# Fitting a nanobody to a Bilophila sensory transduction regulator

The surface covered by this nanobody spanned a set of β-strands, their neighboring loops and a helical flank on a sensory transduction regulator from Bilophila. It mixed aromatic and aliphatic side chains with polar and charged ones.

Target sequence: MDFIKVYERIRERGMEAEWGTLNNGLPQISVRVLGITFFVVPDHFPGYEKAESDFICLRTFMPMETVNVRHKAFLDAAFNKIASNIRMVKIYSVENDGILYAFFEVQVLSTPEDFAQRLSPYANECVRAIREVAAFVNSHPSLAES

Starting nanobody: QWQLVESGGGLVQAGGSLRLSCTASGFTFSVYANGWYRQTAGNEREWVAFIYPLDITNYADSVKGRFTISRDNAKNTVYLQMNSLKPEDTAVYYCATIRLKGTSAEKYWGQGTPVTVSS

This is the structural model for those sequences.
């Protein structure tokens, strides 16, 4: 996947984007869509980081500051249920320094041109998932309890 | 490089108001999630307010209805409007932003702005 071309096509469509890198030197393009930041990254799963991969990942996140980390398993089960009713979006949690982060990720087989064209629809599905997760957390104040 | 600058702290009487600002340089707040924390002497930092994607907000119970977080993406600035201040709100207030490298979240802090609420 030619991420320089992905970056160029995104900017040509009038979207704000910044070039960046992951810790391993691979690209991480930051894109502002719908007033939030998304990250465009190559295939990041073990065994799939090949330069010939046609997969592109679109990702965003939400800090779960109000959720005690002891409830991670319950939160993950809820994420699975929410994701089963949302197109294309994986929802998962990652713990960093005692704080849970919800991640919203779309992985697609695409060309640079097709990805840039469809970026807003992909972002909209992530937004739908964000709203469902926020609603779930807000309706479950017991998630803050130790 | 990345810098977070808090401002707006000071001395105020109980019942008064303050507006804290946190301005970022080297990146935009629309790129990362943002929040406010506070810390009193001898205690851990406690979260106060967070602004999520889509300007979804959340507040600690102790500040709900009195504090409002907002964001101005054109100025790379996050605000905390603090109304009906109480002596218990006396603390050093820190803004925070989060940078992602893959799925590793790294939190960045400002230097803090002291707020004192006198009775």
């Amino acid at each position: 996947m030619d991420f320089i071309k992905v970056y160029e096509r995104i900017r040509e469509r009038g979207m704000e984007a910044e070039w960046g890198t992951l810790n391993n030197g691979l690209p991480q393009i930051s894109v502002r869509v719908l007033g939030i930041t998304f990250f465009v990254v190559p295939d990041h799963f073990p065994g799939y980081e090949k330069a010939e991969s046609d997969f592109i990942c679109l990702r965003t996140f939400m800090p779960m500051e109000t959720v005690n980390v002891r409830h991670k398993a319950f939160l993950d089960a809820a994420f699975n249920k929410i994701a089963s009713n949302i197109r294309m979006v994986k929802i998962y949690s990652v713990e960093n320094d005692g704080i849970l982060y919800a991640f919203f990720e779309v992985q697609v087989l695409s060309t640079p041109e097709d990805f840039a064209q469809r970026l807003s629809p992909y972002a909209n599905e992530c937004v739908r998932a964000i709203r469902e997760v926020a609603a779930f957390v807000n309706s479950h104040p017991s998630l803050a309890e130790s | 490089q990345w810098q977070l600058v808090e401002s707006g702290g000071g001395l105020v009487q109980a019942g008064g108001s303050l507006r804290l600002s946190c301005t970022a340089s080297g990146f935009t707040f629309s790129v990362y999630a943002n929040g406010w924390y506070r810390q009193t002497a001898g205690n851990e930092r406690e979260w106060v307010a967070f602004i999520y994607p889509l300007d979804i907000t959340n507040y600690a119970d102790s500040v709900k209805g009195r504090f409002t977080i907002s964001r101005d993406n054109a100025k790379n600035t996050v605000y905390l409007q603090m109304n009906s201040l109480k002596p218990e709100d006396t603390a050093v207030y820190y803004c925070a932003t989060i940078r992602l490298k893959g799925t590793s979240a790294e939190k960045y802090w400002g230097q803090g702005t002291p707020v004192t609420v006198s009775s």

Every structure and outcome here came from prediction, with nothing measured. Each mutant was compared with the parent sequence, meaning the best design up to that point. Numbering runs sequentially along each chain and follows no antibody scheme.

## 1. P53F

Bearing P53F, the nanobody was predicted to bind less strongly. This CDR2 proline had rested against target I36, and the mutant could not be placed reliably. Phenylalanine may have been too bulky, or the loop may have needed proline's rigidity.

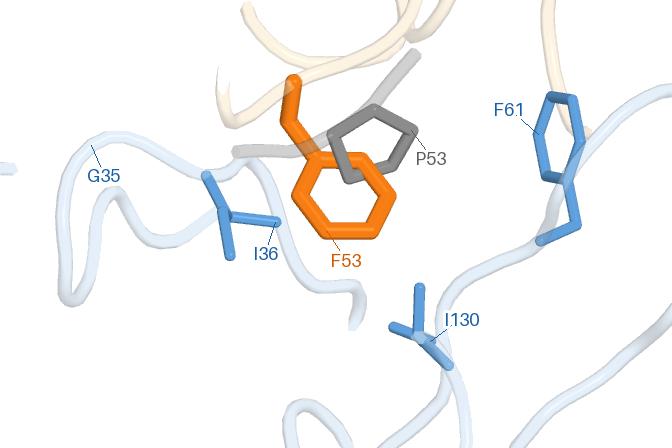
P53F near target G35, I36, F61 and I130, with the old side chain gray, the new one orange and target residues blue. Only one of the repeated predictions is pictured each time, with dashes for its possible hydrogen bonds; only those that persist from model to model count as bonds in the text.

## 2. V31E

The predicted consequence of V31E was roughly preserved binding. The CDR1 valine had only grazed target T37 and F39, so perhaps there was little to lose. Glutamate's placement was uncertain, and the parent sequence kept valine.

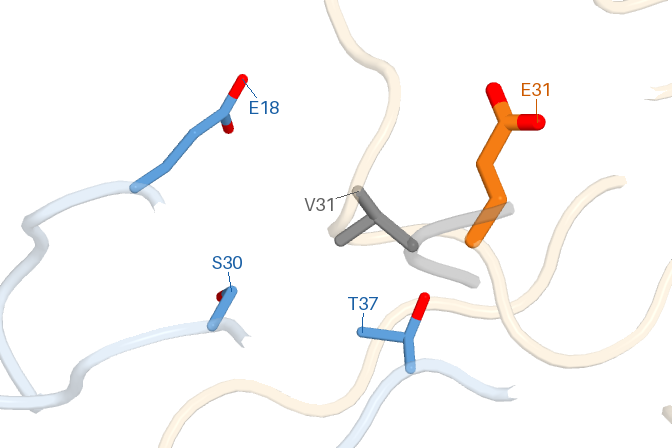
V31E beside target E18, S30 and T37.

## 3. S30T

After S30T, the nanobody showed a loss in computed affinity. Its CDR1 serine had made a backbone hydrogen bond to target T37. Threonine's extra methyl group might have crowded the loop, but there was no dependable mutant structure to confirm this.

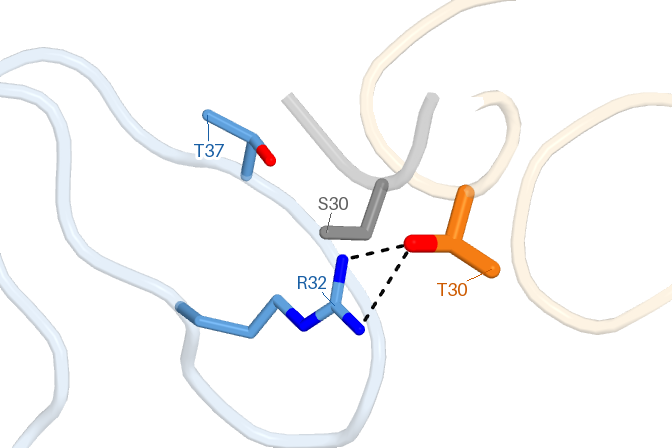
S30T with target R32 and T37.

## 4. A33T

Introduced into the parent sequence, A33T produced a gain in predicted binding and was carried forward. The CDR1 alanine had touched target P63, whereas threonine found no consistent partner.

Elsewhere, binder T103 gained contact with target V94 and a backbone hydrogen bond to target N96. Binder F50 shifted from target P63 to T66, and binder K101 let go of target T21 and L22. The benefit may therefore have come indirectly, through how the loops settled.

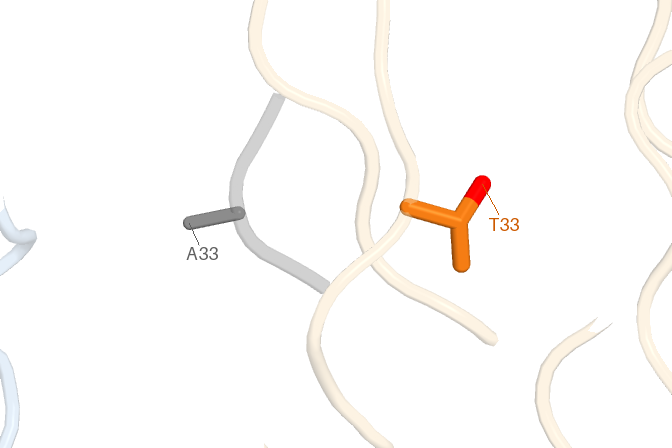
A33T, with the old binder laid onto the new pose and no target residue close enough to draw.

## 5. K101G

The effect of K101G was to reduce modelled binding. The CDR3 lysine had leaned on target N23, while glycine only brushed target L22 and N23. Hydrogen bonds appeared elsewhere, but binder L100 and G102 lost their backbone bonds to target Q28, suggesting that lysine helped seat the loop.

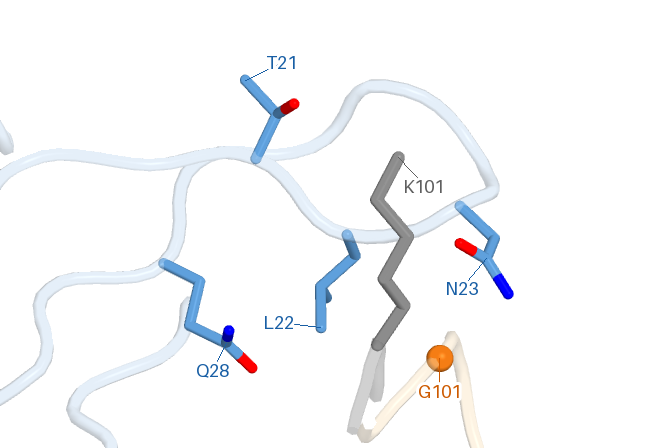
K101G among target T21, L22, N23 and Q28.

## 6. F29S

With F29S, the nanobody was expected to bind far less strongly. The CDR1 phenylalanine had lain across target E16, A17, E18, S30 and R32, with a backbone hydrogen bond to E18. No reliable pose emerged for serine, which was probably too small to cover that patch.

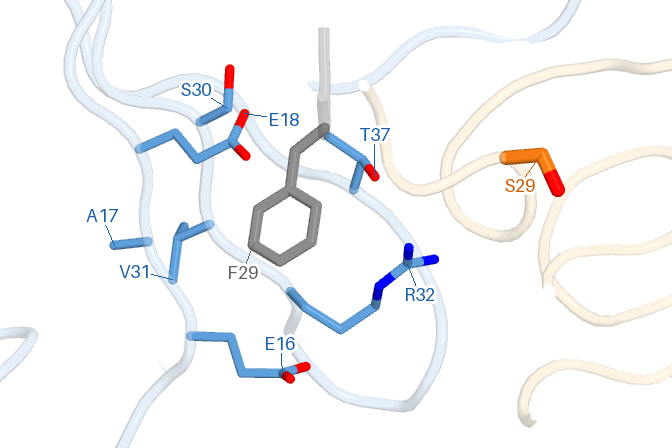
F29S laid onto the earlier design's pose, near target E16, A17, E18, S30 and R32.

## 7. Y32M

Y32M resulted in greatly weakened predicted binding. The CDR1 tyrosine had pressed against target F61. The mutant's position was unresolved, but flexible methionine plausibly made a poor substitute for a flat ring beside this aromatic residue.

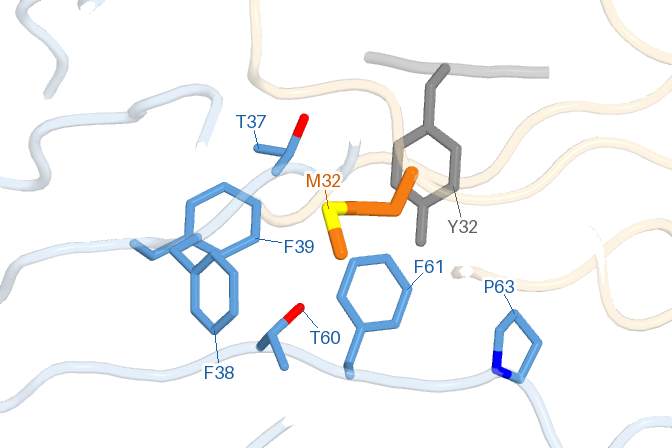
Y32M laid onto the earlier design's pose, near target T37, F39, F61 and P63.

## 8. F29V

After F29V, computed affinity fell far below that of the parent sequence, and no trustworthy pose emerged. Valine kept this CDR1 position hydrophobic but lacked the ring that had spanned target E16 through E18, S30 and R32. Together with the serine mutant, this suggested a need for breadth and reach.

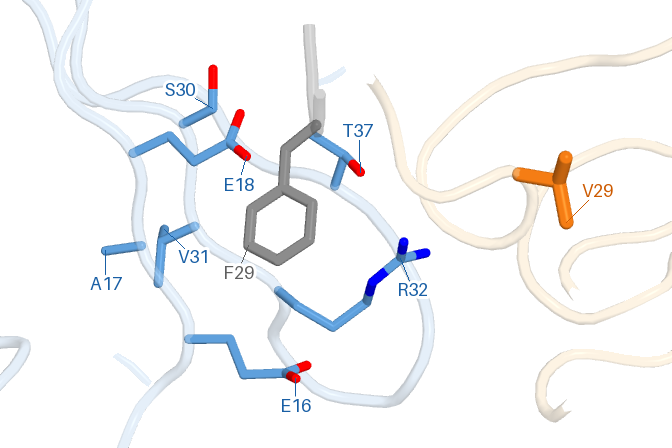
F29V laid onto the earlier design's pose, beside target E16, A17, E18, S30 and R32.

## 9. G102Q

Placed in the parent sequence, G102Q produced a large loss in predicted binding. The backbone of this CDR3 glycine had hydrogen-bonded to target Q28 and R59. Glycine fits tight spaces and unusual turns, which glutamine may have disrupted, although the mutant's geometry remained uncertain.

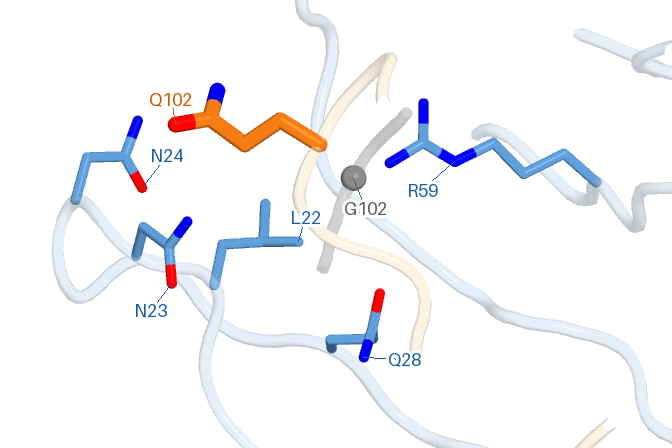
G102Q near target L22, N23, Q28 and R59.

## 10. S30Y

The effect of S30Y on modelled binding was a reduction. In the parent sequence, this CDR1 serine only skimmed target E18, S30 and F39. Tyrosine spread over target E16, A17, E18, S30, R32 and T37, but binder F29 lost its hold on target A17 and S30. The two rings apparently competed for one patch.

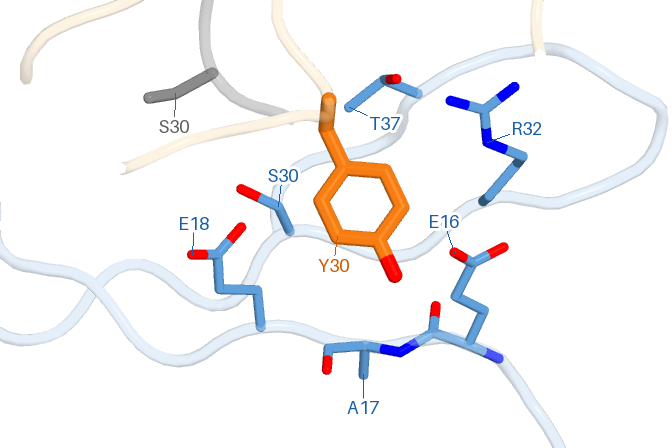
S30Y near target E16, E18, R32 and T37, with the old binder laid onto the new pose.

## 11. T103V

Carrying T103V, the nanobody was predicted to bind much less strongly. The CDR3 threonine had contacted target V94 and F103 and made a backbone hydrogen bond to target N96. Valine has nearly the same shape, so lost polarity was a plausible cause, though the mutant could not be positioned with confidence.

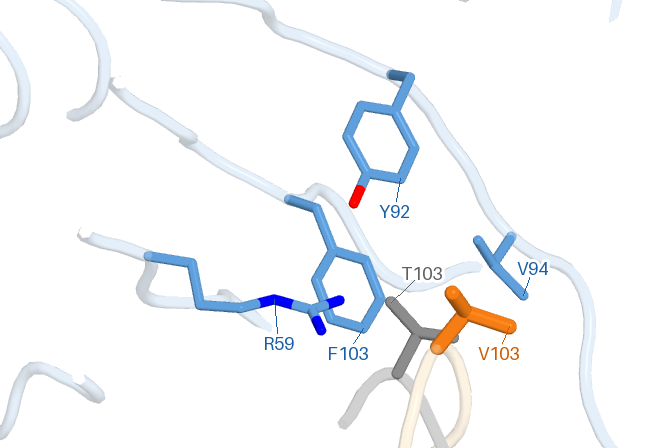
T103V with target R59, Y92, V94 and F103.

## 12. K101S

The computed consequence of K101S was weakened binding. Serine replaced lysine's packing against target N23 with a hydrogen bond, but binder F29 lost its backbone bond to target E18. As with glycine, binder L100 and G102 also lost theirs to target Q28, again hinting that the longer side chain steadied CDR3.

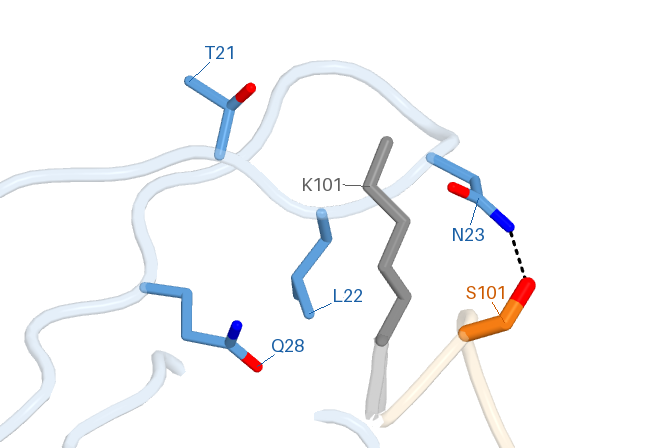
K101S beside target T21, L22, N23 and Q28.

## 13. N58F

After N58F, the nanobody showed a gain in predicted affinity, and the edit joined A33T in the parent sequence. The CDR2 asparagine had touched only target T66. Phenylalanine reached target M62 and the helical residues A134, V137 and N138, probably burying a largely nonpolar surface.

The binder's framework residues Y37 and W47 also gained packing against target E65, although some other contacts lapsed, including binder F29's backbone bond to target E18.

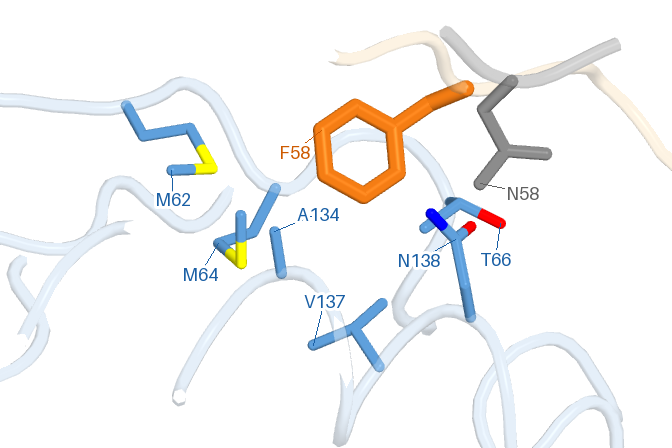
N58F among target M62, T66, A134, V137 and N138.

## 14. V31Y

Introduced into the parent sequence, V31Y made little net difference to predicted binding and was not kept. The CDR1 valine now lay against target R32, with backbone hydrogen bonding to target T37. Tyrosine preserved both and added contact with target G35. As the glutamate mutant had suggested, the side chain here seemed to matter little.

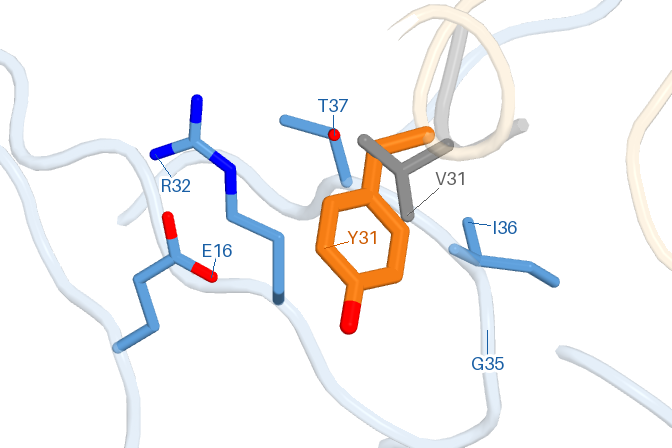
V31Y near target R32, G35 and T37.

## 15. F58L

F58L had the effect of lowering modelled affinity. Leucine touched target T66 and V137 but gave up the ring's contacts with target M62, A134 and N138. A smaller hydrophobic side chain apparently could not bridge strand and helix from this CDR2 position.

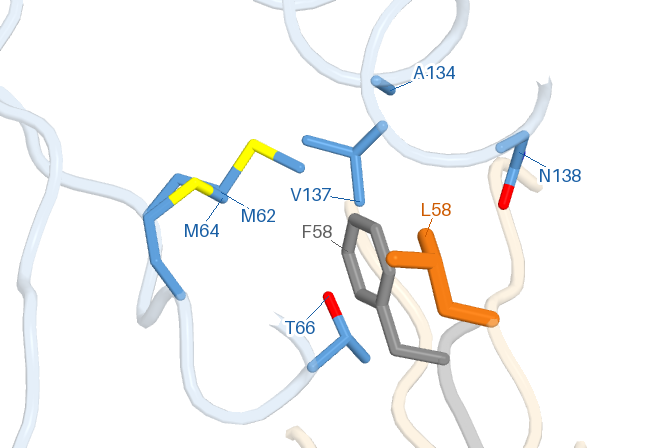
F58L with target M62, T66, A134, V137 and N138.

## 16. T103R

Bearing T103R, the nanobody was predicted to bind more strongly, and the edit was retained. Arginine kept threonine's contact with target F103 and its backbone bond to target N96. It added a salt bridge to target E105, plus packing and a hydrogen bond with target Y92.

These gains presumably outweighed the nearby positive charge of target R59. Binder T28 and K101 also gained hydrogen bonds, to target E18 and the backbone of target T21 respectively.

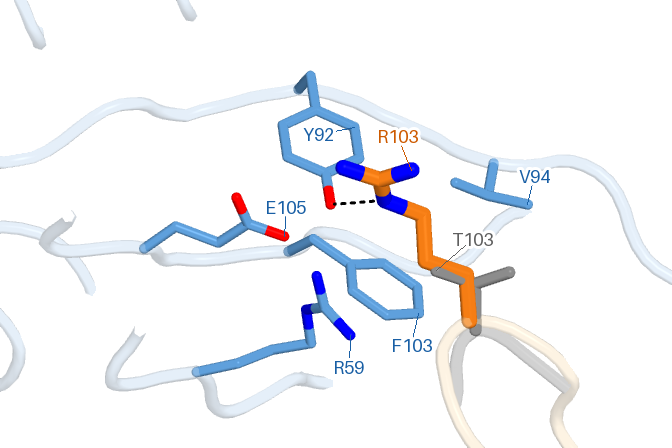
T103R among target R59, Y92, V94, F103 and E105.

## 17. F58R

The predicted consequence of F58R was weakened binding, so phenylalanine stayed. Arginine still touched target T66 and formed a hydrogen bond to target N138, but it lost the packing against target M62, A134 and V137. The polar contact seemed a poor trade for that nonpolar cover.

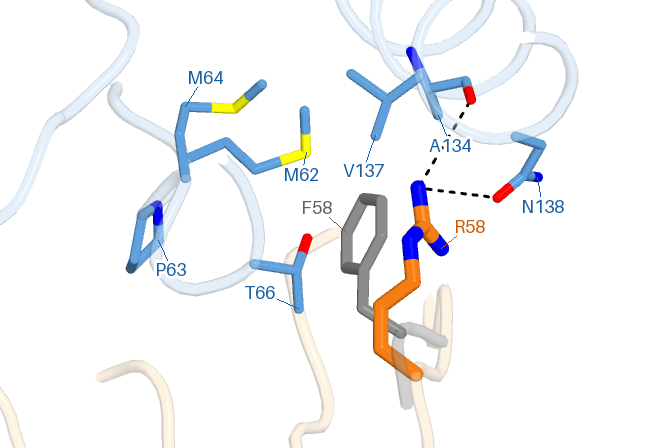
F58R beside target M62, T66, A134, V137 and N138.

## What this target wants from a binder

The best design combined A33T, N58F and T103R. Its predicted binding ranked far above that of the starting nanobody, and its interface was modelled with confidence.

Final nanobody: QWQLVESGGGLVQAGGSLRLSCTASGFTFSVYTNGWYRQTAGNEREWVAFIYPLDITFYADSVKGRFTISRDNAKNTVYLQMNSLKPEDTAVYYCATIRLKGRSAEKYWGQGTPVTVSS

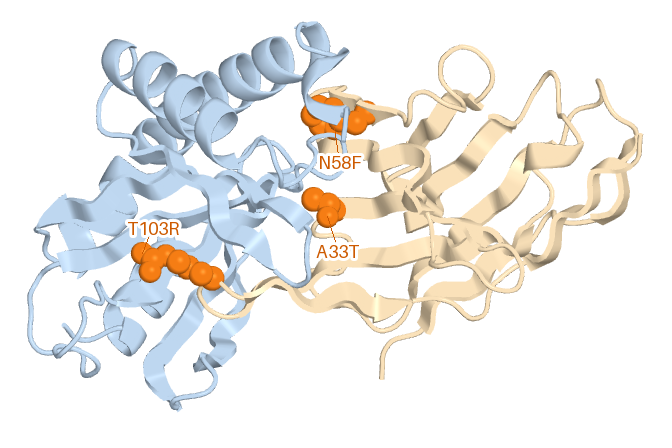
The final complex, with the target pale blue, the binder pale orange and side chains that differ from the start as orange spheres.

The predictions favored aromatic rings at three binder positions: F29 across the patch around target E18 and R32, Y32 against target F61, and F58 between target M62 and the helix. In CDR3, they favored lysine at 101, glycine at 102 and arginine at 103, a combination that held the backbone against target Q28 and reached target Y92 and E105.

Threonine was preferred to alanine at binder position 33, perhaps for indirect reasons, though it did touch target P63 in the final model. Binder position 31 tolerated both replacements tried. Binder L54, I98 and L100 supplied further hydrophobic contacts, and binder K107 paired with target E65, but no mutant tested these.

The predictions argued against replacing the three rings with nonaromatic side chains, adding bulk at binder S30, P53 or G102, shortening K101, or putting valine at 103. New contacts appeared to help most when they reached open surface without displacing a well-seated neighbor.